# Mutating an antibody Fv against a DUF4288 protein

The target was a DUF4288 domain-containing protein from Micromonospora, possibly just one domain of it. The binder was an antibody Fv.

Target sequence: MARKTYQVIVRGRFAPLDDEQRAALLAKADDHDVFRAKFTEEGTVTYERSLLAFTFRCLVPATDEDGEAVVIGKAEALAAAAVSGIGADYRDLRSVSTDLDNIKIRRREHRYS

Starting design: VH: QVQLLESGAELARPGASVKLSCKASGYTSIFSITQWVRQRPGQGLEWIGAIVDDEGIIRYSQKFKGKATLTADTSSSTASMQLSSLASEDSAVYYCAREYLNKEYWGQGTSVTVSS VL: DIQMTQSPSSLSASLGGKVTITCKANQDIKKYIAWYQHKPGKGPRLLIYYDFTLQSGISSRFSGSGSGRDYSFSISNLEPEDAATYYCLQDGPSSSTFGGGTKLEIK

The predicted pose of the binder on its target:
Amino acid sequence: MARKTYQVIVRGRFAPLDDEQRAALLAKADDHDVFRAKFTEEGTVTYERSLLAFTFRCLVPATDEDGEAVVIGKAEALAAAAVSGIGADYRDLRSVSTDLDNIKIRRREHRYS
Amino acid sequence: QVQLLESGAELARPGASVKLSCKASGYTSIFSITQWVRQRPGQGLEWIGAIVDDEGIIRYSQKFKGKATLTADTSSSTASMQLSSLASEDSAVYYCAREYLNKEYWGQGTSVTVSS
Amino acid sequence: DIQMTQSPSSLSASLGGKVTITCKANQDIKKYIAWYQHKPGKGPRLLIYYDFTLQSGISSRFSGSGSGRDYSFSISNLEPEDAATYYCLQDGPSSSTFGGGTKLEIK
Repeated sequence: MARKTYQVIVRGRFAPLDDEQRAALLAKADDHDVFRAKFTEEGTVTYERSLLAFTFRCLVPATDEDGEAVVIGKAEALAAAAVSGIGADYRDLRSVSTDLDNIKIRRREHRYS
Repeated sequence: QVQLLESGAELARPGASVKLSCKASGYTSIFSITQWVRQRPGQGLEWIGAIVDDEGIIRYSQKFKGKATLTADTSSSTASMQLSSLASEDSAVYYCAREYLNKEYWGQGTSVTVSS
Repeated sequence: DIQMTQSPSSLSASLGGKVTITCKANQDIKKYIAWYQHKPGKGPRLLIYYDFTLQSGISSRFSGSGSGRDYSFSISNLEPEDAATYYCLQDGPSSSTFGGGTKLEIK
């Protein structure tokens, strides 16, 4: 049974934040710095001190039968949970993914069109 | 396996600029953080800066602001560092590092020699 | 930038022994510290990162501890391959800073 792993980036904008939410996010901003981001199955959320947008990064295990839409759906569910866990909400999500098992070999890199 | 292919050794005159490159191969990724570090002869490691490829976020050590300029090209998986206004104190071995699947990969180092 | 004072600058130890290296920051770094091994002719190698987490594939003979401004790194049951220079790195949100390094010789 083949097993794939997808690397997924979910980007979103914070829904409007009240003063208490802004203060809480700013107090923890060092823990959510982009240079500390990790791709894990649990995922990590990062944001800048402007508090306009966030990025969620995760790994999604999948089977050969799972389509990209399923993978993105799982990642966006995790992102929504993570944003809720830091005391915020979102108003949109936009995702990109890549199949980590789709390794390009060197002979394909030498192809000339 | 994952490899970092570094540009070759540089010999430069004082006041010149050089551009070092660090290309990753052996994996596919939509995100990378590339760090740059140097070691001058007889000295310890100095952290220069880091760049997030896909977001273009860059951080520099205060010492290297204006000295180093980091760029990245995600389509070629290549990160670059330009060193400007070279002086003898910039003669060093320069390393790049890249994270993939929570592992940190380092190049073997690129020598830069600034001769008067 | 944060300043990191690493000590000692060098030390010698016997096979099978234990060594401890320290780093002191000039402000609270909230356990955002990493430890690196560097051997001549090779790139540095990450051993331990944030919250004293061993990097995948690194022996549990390496460990870290500390809080606030004061941090320690230890190698137990020393092996010949442990001869290297070791560095702490403060992994900060705006920039990072290496300690001065500790050269370890194995007798």

The site combined a loop, running from Asp33 to Phe39 just past helical Asp30 and Asp31, with a strand surface bearing Gln7, Ile9, Arg11, Arg57 and Val96 to Thr98. Target residues carry no prefix, while H: and L: mark the binder's heavy and light chains, each numbered sequentially rather than by an antibody scheme.

All structures and binding outcomes here came from computational prediction, not from measurement. Each variant was built on the best design so far, the incumbent, and compared with it.

## H:Glu99→Leu/H:Tyr100→Thr

This pair of CDR-H3 mutations was predicted to be neutral. H:Glu99 gave up its salt bridge with Lys38, and position H:100 its faint contact with the target's Leu100. Meanwhile L:Tyr49 settled against Lys38, and L:Pro93 against Asp33 and Arg36. Either the salt bridge was worth little or the new packing compensated. The starting design remained the incumbent.

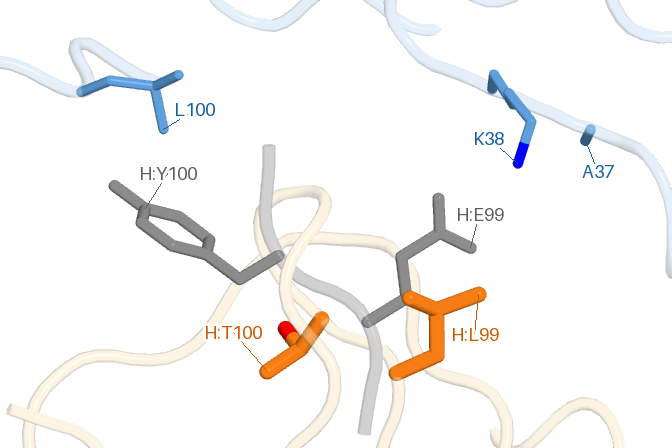
H:Glu99→Leu/H:Tyr100→Thr near Ala37, Lys38 and Leu100, with old side chains gray, new ones orange and target residues blue. Throughout, dashed lines are the polar contacts of just the one model drawn; some don't hold up in repeat predictions, and the text doesn't count them.

## H:Arg59→Lys

Lysine at this CDR-H2 position was predicted to strengthen binding, and the variant became the incumbent. Arginine had packed on Phe35 and formed a salt bridge with Asp33, whereas lysine kept only the packing. The contacts did not explain the gain, but they suggested that this bridge was dispensable.

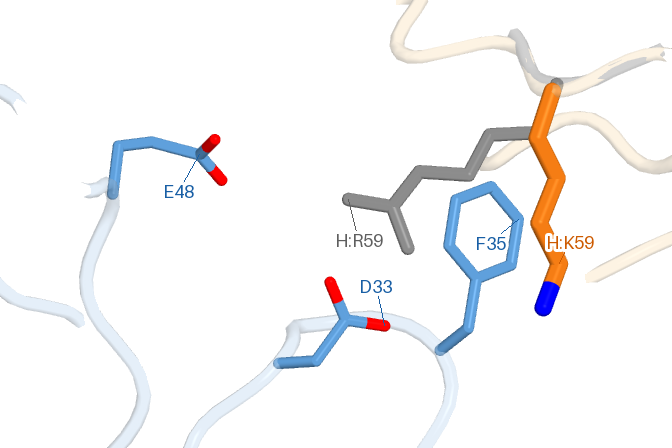
H:Arg59→Lys beside Asp33, Phe35 and Glu48.

## H:Phe31→Thr

Computed binding went down with threonine here in CDR-H1, and the mutation was dropped. The phenylalanine ring had nestled among Val34, Ala37, Phe39 and Arg57, while threonine only grazed Phe39. The pose shifted, bringing H:Asp54 to Ile9 and Arg57, pairing L:Asp91 with Arg36 and separating L:Pro93 from Asp30. The new contacts apparently could not replace a large ring in a mostly hydrophobic pocket.

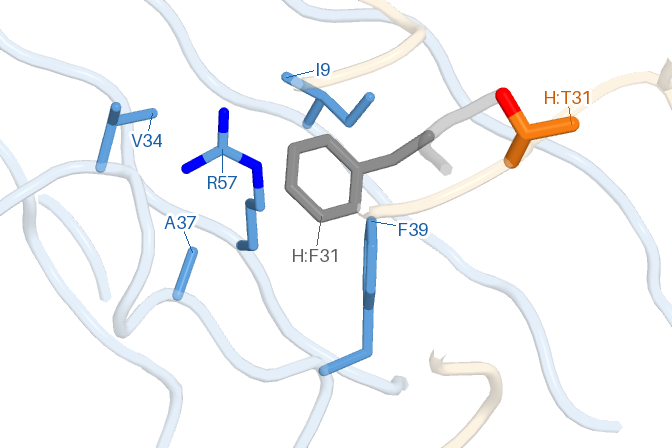
H:Phe31→Thr among Ile9, Val34, Ala37, Phe39 and Arg57.

## H:Ile33→Leu/H:Ile57→Leu/H:Lys59→Ser/L:Pro93→Ala

Together these mutations were predicted to bind far worse, and they were discarded. In the incumbent, all three heavy-chain residues packed around Phe35, H:Ile57 also met Val34, and L:Pro93 rested on Asp30 and Asp33. The variant could not be placed reliably on the target, so its contacts were unknown. Reshaping so much of the cradle around Phe35 may have spoiled the fit, though no single mutation could be blamed.

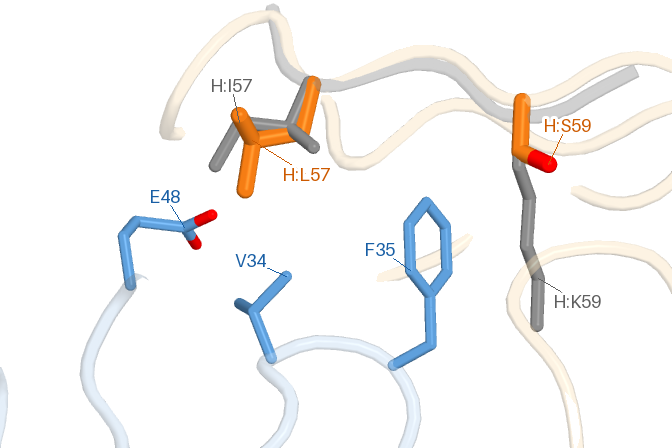
H:Ile57→Leu/H:Lys59→Ser near Val34, Phe35 and Glu48, with the variant laid onto the earlier design's pose.

## H:Glu55→Arg/L:Asp91→Glu

Computed binding was essentially unchanged by this pair, and the incumbent stayed. In CDR-H2, H:Glu55 had formed salt bridges with Arg11 and Arg57; arginine instead brought a like charge close to Arg11. In CDR-L3, position L:91 kept its hydrogen bond to Arg36, which used the binder's backbone. A new salt bridge between L:Lys30 and Asp31 may have offset the charge reversal, or the original bridges may have contributed little.

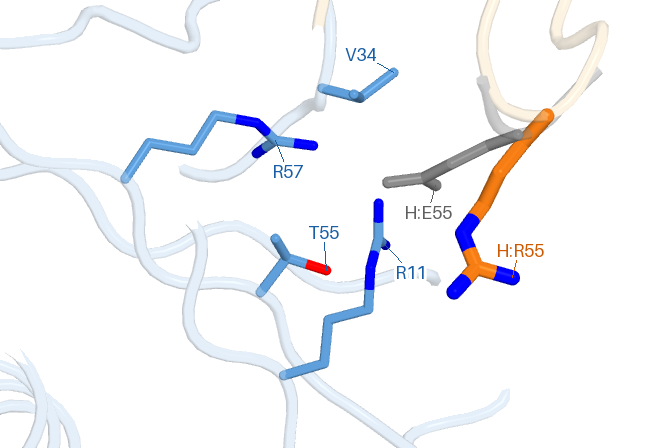
H:Glu55→Arg near Arg11, Val34, Thr55 and Arg57.

## H:Asn102→Tyr/L:Tyr32→Trp

These two substitutions gave a large predicted loss and were not kept. H:Asn102, in CDR-H3, had packed on Lys38 and hydrogen-bonded to the backbone of Phe39; tyrosine lay against Thr40 and Leu59 instead. In CDR-L1, tryptophan preserved the hydrogen bond to Asp31 and the packing on Arg36, but lost the hydrogen bond to Arg36. Both mutations added bulk at the expense of a polar contact, and either could have been responsible.

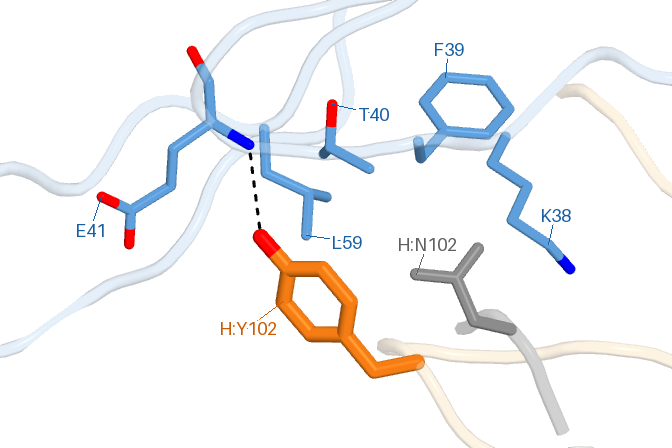
H:Asn102→Tyr near Lys38, Phe39, Thr40, Glu41 and Leu59.

## H:Glu55→Trp

Tryptophan at H:55 was predicted to be strongly deleterious, so the incumbent stood. Packing on Arg11 replaced the salt bridges with Arg11 and Arg57, and H:Tyr27 gained contact with Ile103. Since the arginine variant had lost those bridges without a predicted penalty, the bulky, rigid indole seemed a likelier cause than the missing charge.

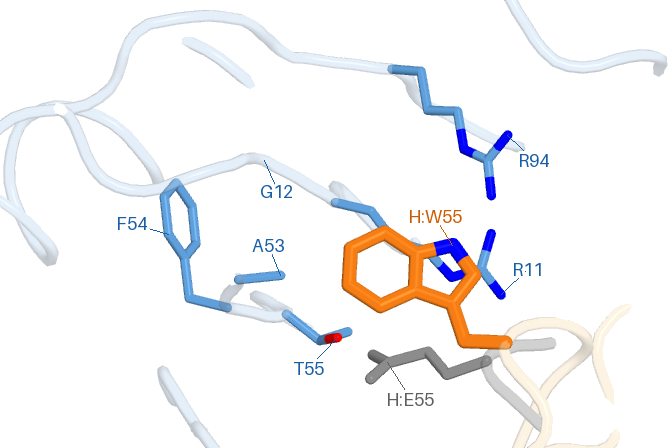
H:Glu55→Trp near Arg11, Gly12, Ala53, Phe54, Thr55 and Arg94, with the old binder laid onto the new pose.

## H:Asn102→Asp

With aspartate at H:102 the design was predicted to bind worse, and it was set aside. The hydrogen bond to the Phe39 backbone vanished, and Lys38 was only brushed. Elsewhere, H:Glu55 lost Arg11 and approached the like-charged Glu48. Aspartate matches asparagine in size but cannot donate a side-chain hydrogen bond, so the amide probably mattered. That reading also fitted the tyrosine variant, which lacked the same bond.

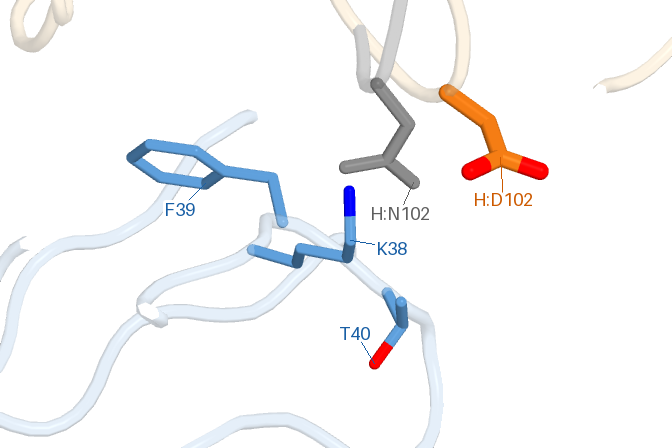
H:Asn102→Asp beside Lys38, Phe39 and Thr40.

## H:Asp54→Asn/H:Glu99→Ile/H:Leu101→Asn/L:Lys30→Arg

Computed binding went up with these four mutations, and all passed into the new incumbent. In CDR-H3, H:Asn101 traded packing on Leu100 for a hydrogen bond to Gln7. In CDR-L1, lysine had scarcely reached Asp30, whereas L:Arg30 formed a salt bridge with Asp31, despite lying near Arg36. The bridges from H:Asp54 to Arg11 and H:Glu99 to Lys38 disappeared, as did the packing of H:Asn102 on Lys38. The new polar contacts plausibly outweighed these losses, but no mutation could be credited alone.

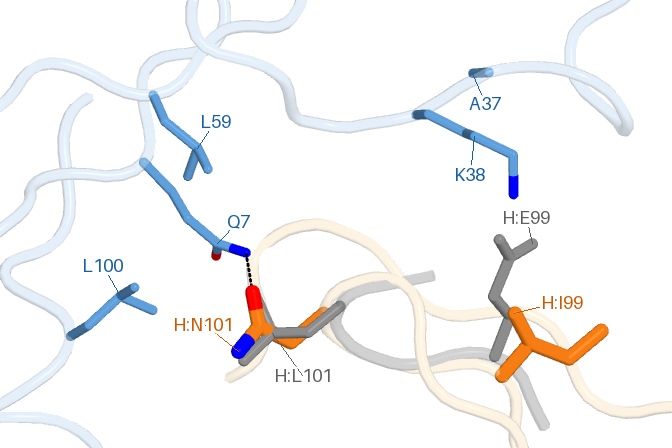
H:Leu101→Asn/H:Glu99→Ile near Gln7, Ala37, Lys38, Leu59 and Leu100.

## H:Phe31→Val

Valine at H:31 was predicted to weaken binding greatly and was rejected. It still packed on Phe39 but no longer reached Val34, Ala37 or Arg57. Neighboring H:Ile30 came away from Ile9 and Thr98, although H:Asn102 regained Lys38. Both polar threonine and nonpolar valine had now fared worse, suggesting that the pocket needed the ring's size and shape as well as hydrophobicity.

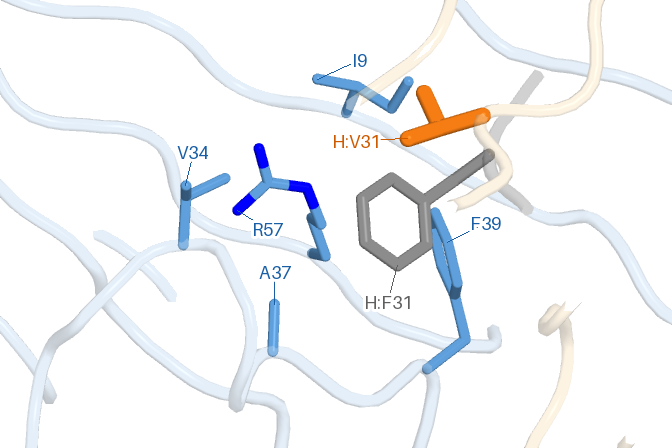
H:Phe31→Val among Ile9, Val34, Ala37, Phe39 and Arg57.

## H:Gly26→Arg

Arginine at this CDR-H1 position was predicted to be neutral and was not adopted. Glycine had made only glancing contact with Arg107, and arginine found no lasting partner. The side chain probably lay too far out on the rim to matter.

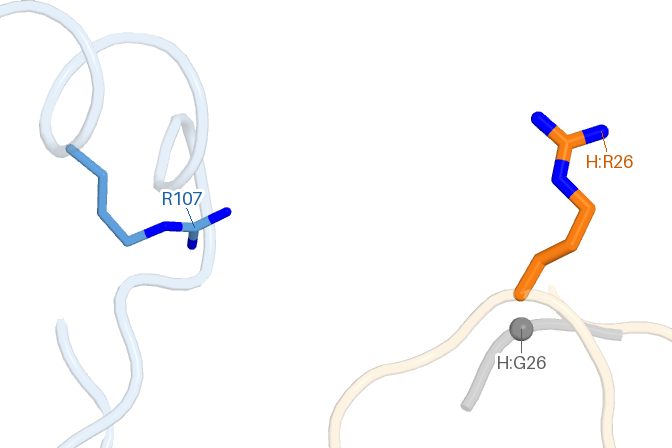
H:Gly26→Arg near Arg107.

## H:Thr28→Asn/H:Tyr100→Ile

This pair brought a predicted gain and became the incumbent. In CDR-H1, threonine had just skimmed Ile103. H:Asn28 hydrogen-bonded to Thr98 and to the backbones of Asp99 and Asn102, and packed on Leu100 and Asn102. H:Ser29 and the H:Ile30 backbone recovered hydrogen bonds to Gln7 seen in the starting design, and H:Ile30 regained Val96. Position H:100 merely lost light contact with Leu100 and Ile103. An amide both donates and accepts hydrogen bonds, which suits exposed backbone, so H:Asn28 was the likelier contributor, though it was not tested alone.

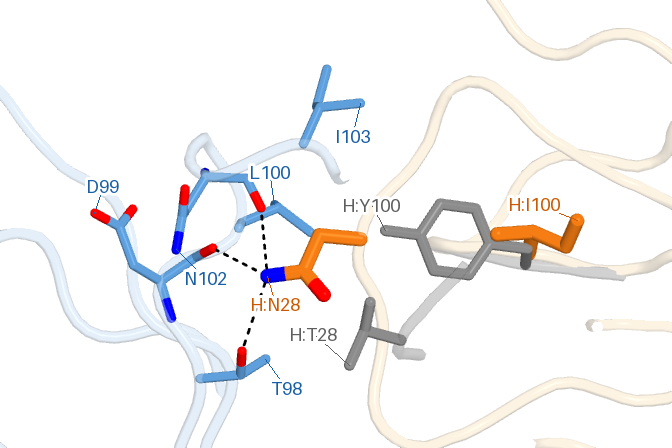
H:Thr28→Asn/H:Tyr100→Ile near Thr98, Asp99, Leu100, Asn102 and Ile103, with the old binder laid onto the new pose.

## H:Ile51→Val/L:Asp91→Trp

Computed binding fell sharply with these mutations, and neither was retained. Position H:51 in CDR-H2 only grazed Phe35 before and after, and L:91 kept its backbone hydrogen bond to Arg36. The contacts therefore offered no explanation. Tryptophan may have crowded a spot where glutamate had been tolerated, but an effect of the valine could not be excluded.

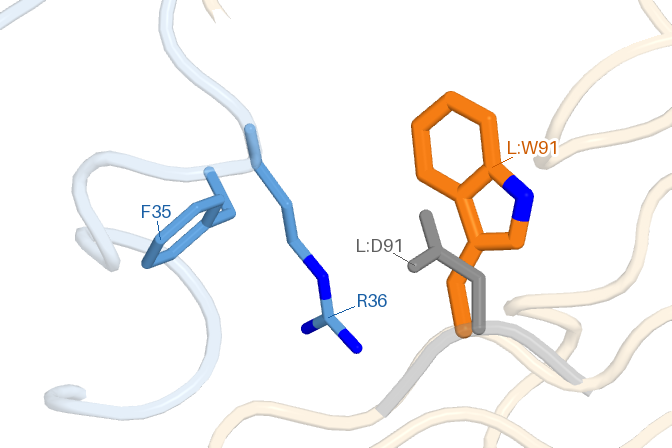
L:Asp91→Trp beside Phe35 and Arg36.

## L:Gln55→Glu

Glutamate here in CDR-L2 left predicted binding about the same, and the incumbent stayed. Neither residue made steady contact with the target, so the added charge presumably had nothing to act on.

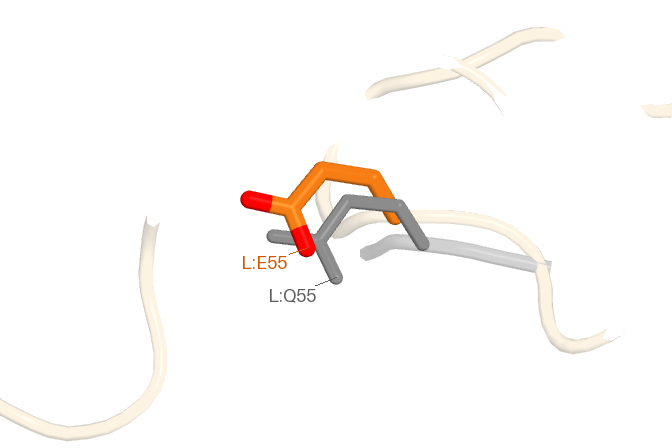
L:Gln55→Glu, with no target residue close enough to be drawn.

## H:Asn28→Phe/H:Phe31→Trp

The two aromatic replacements were predicted to weaken binding and were dropped. H:Phe28 lost the asparagine's hydrogen bonds and packing, leaving a slight touch on Ile103. H:Trp31 kept Phe39 and Arg57 and reached Ile9, but lost Val34 and Ala37. Between them, H:Ser29 and H:Ile30 lost their bonds to Gln7, and H:Ile30 left Val96. CDR-H1 seemed to have loosened as a whole, through either mutation or both.

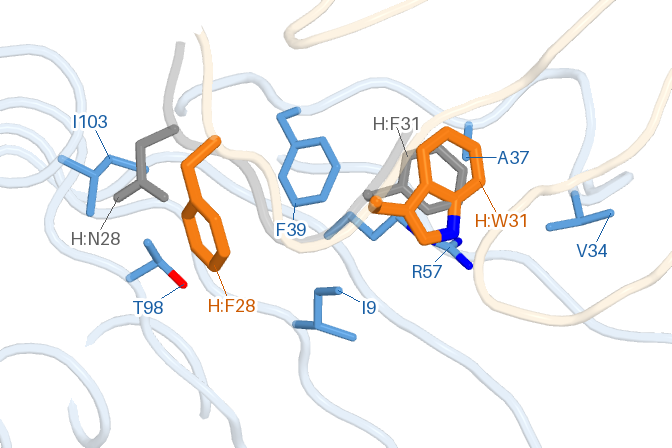
H:Phe31→Trp/H:Asn28→Phe near Ile9, Val34, Ala37, Phe39, Arg57, Thr98 and Ile103.

## H:Glu55→Asp

Shortening this side chain was predicted to be neutral, so glutamate was kept. Aspartate held the salt bridge with Arg11 but not the one with Arg57. Alongside the arginine and tryptophan variants, this suggested a position more sensitive to aromatic bulk than to exact charge pairing.

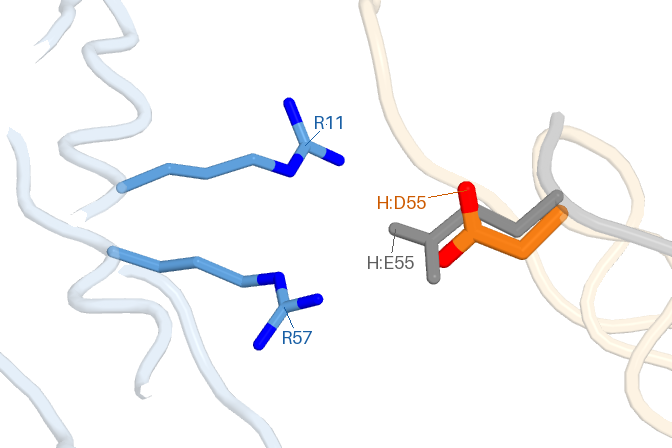
H:Glu55→Asp beside Arg11 and Arg57.

## H:Gly26→Phe/H:Val52→Glu

Computed binding held about level with this pair, which was not carried forward. Glycine had lightly touched Ile103, whereas H:Phe26 packed on Ile105 and, like H:Tyr27, formed a backbone-to-backbone hydrogen bond with Lys104. H:Ser25 bonded to the Arg106 backbone, and H:Asn28 packed on Thr98. In CDR-H2, H:Glu52 kept valine's packing on Val34 and Phe35, while H:Glu55 lost Arg57. Placing a charge against hydrophobic residues may have cancelled the new contacts, or those may simply have added little.

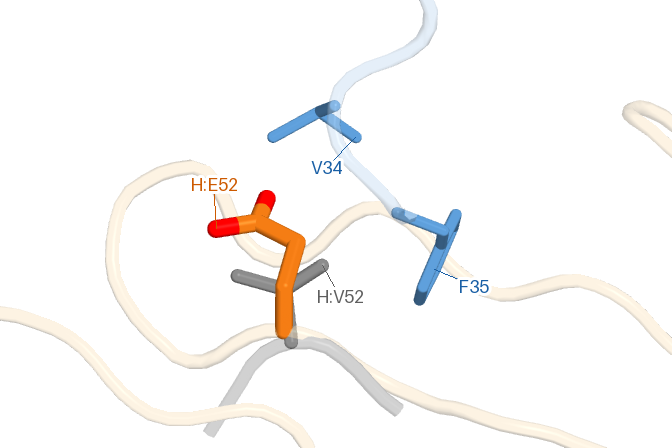
H:Val52→Glu beside Val34 and Phe35.

## The final design

The best design overall was the incumbent established by H:Thr28→Asn/H:Tyr100→Ile, which also carried H:Arg59→Lys and H:Asp54→Asn/H:Glu99→Ile/H:Leu101→Asn/L:Lys30→Arg. It was predicted to bind far better than the starting design, and its interface was modelled with confidence.

Final design: VH: QVQLLESGAELARPGASVKLSCKASGYNSIFSITQWVRQRPGQGLEWIGAIVDNEGIIKYSQKFKGKATLTADTSSSTASMQLSSLASEDSAVYYCARIINNKEYWGQGTSVTVSS VL: DIQMTQSPSSLSASLGGKVTITCKANQDIRKYIAWYQHKPGKGPRLLIYYDFTLQSGISSRFSGSGSGRDYSFSISNLEPEDAATYYCLQDGPSSSTFGGGTKLEIK

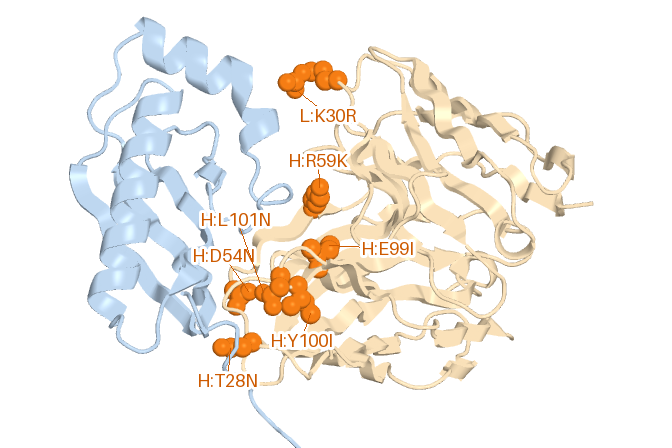
The whole final complex, with the target pale blue, the binder pale orange and side chains that differ from the start as orange spheres.

## What this target wants from a binder

The predictions favored a closely fitted hydrophobic core. Phenylalanine at H:31 filled the pocket of Val34, Ala37, Phe39 and Arg57, while H:Ile30 covered the adjacent strands. H:Ile33, H:Ala50, H:Val52, H:Ile57 and H:Lys59 enclosed Phe35, with lysine preferred over arginine at H:59.

Around that core, they favored small amides: H:Asn102 for the Phe39 backbone, H:Asn28 for the stretch from Thr98 to Asn102, and H:Asn101 for Gln7, although the last two arrived alongside other mutations. On the light chain, L:Arg30 and L:Tyr32 engaged Asp31, and L:Tyr32 and the L:91 backbone held Arg36. Salt bridges were a poor guide, since those from H:54, H:59 and H:99 were lost as predicted binding improved.

The clearest things to avoid were small residues at H:31, tryptophan at H:55 and aspartate at H:102. Combined mutations also cautioned against new or larger aromatics at H:28, H:31, H:102, L:32 and L:91, and against changing several residues around Phe35 at once.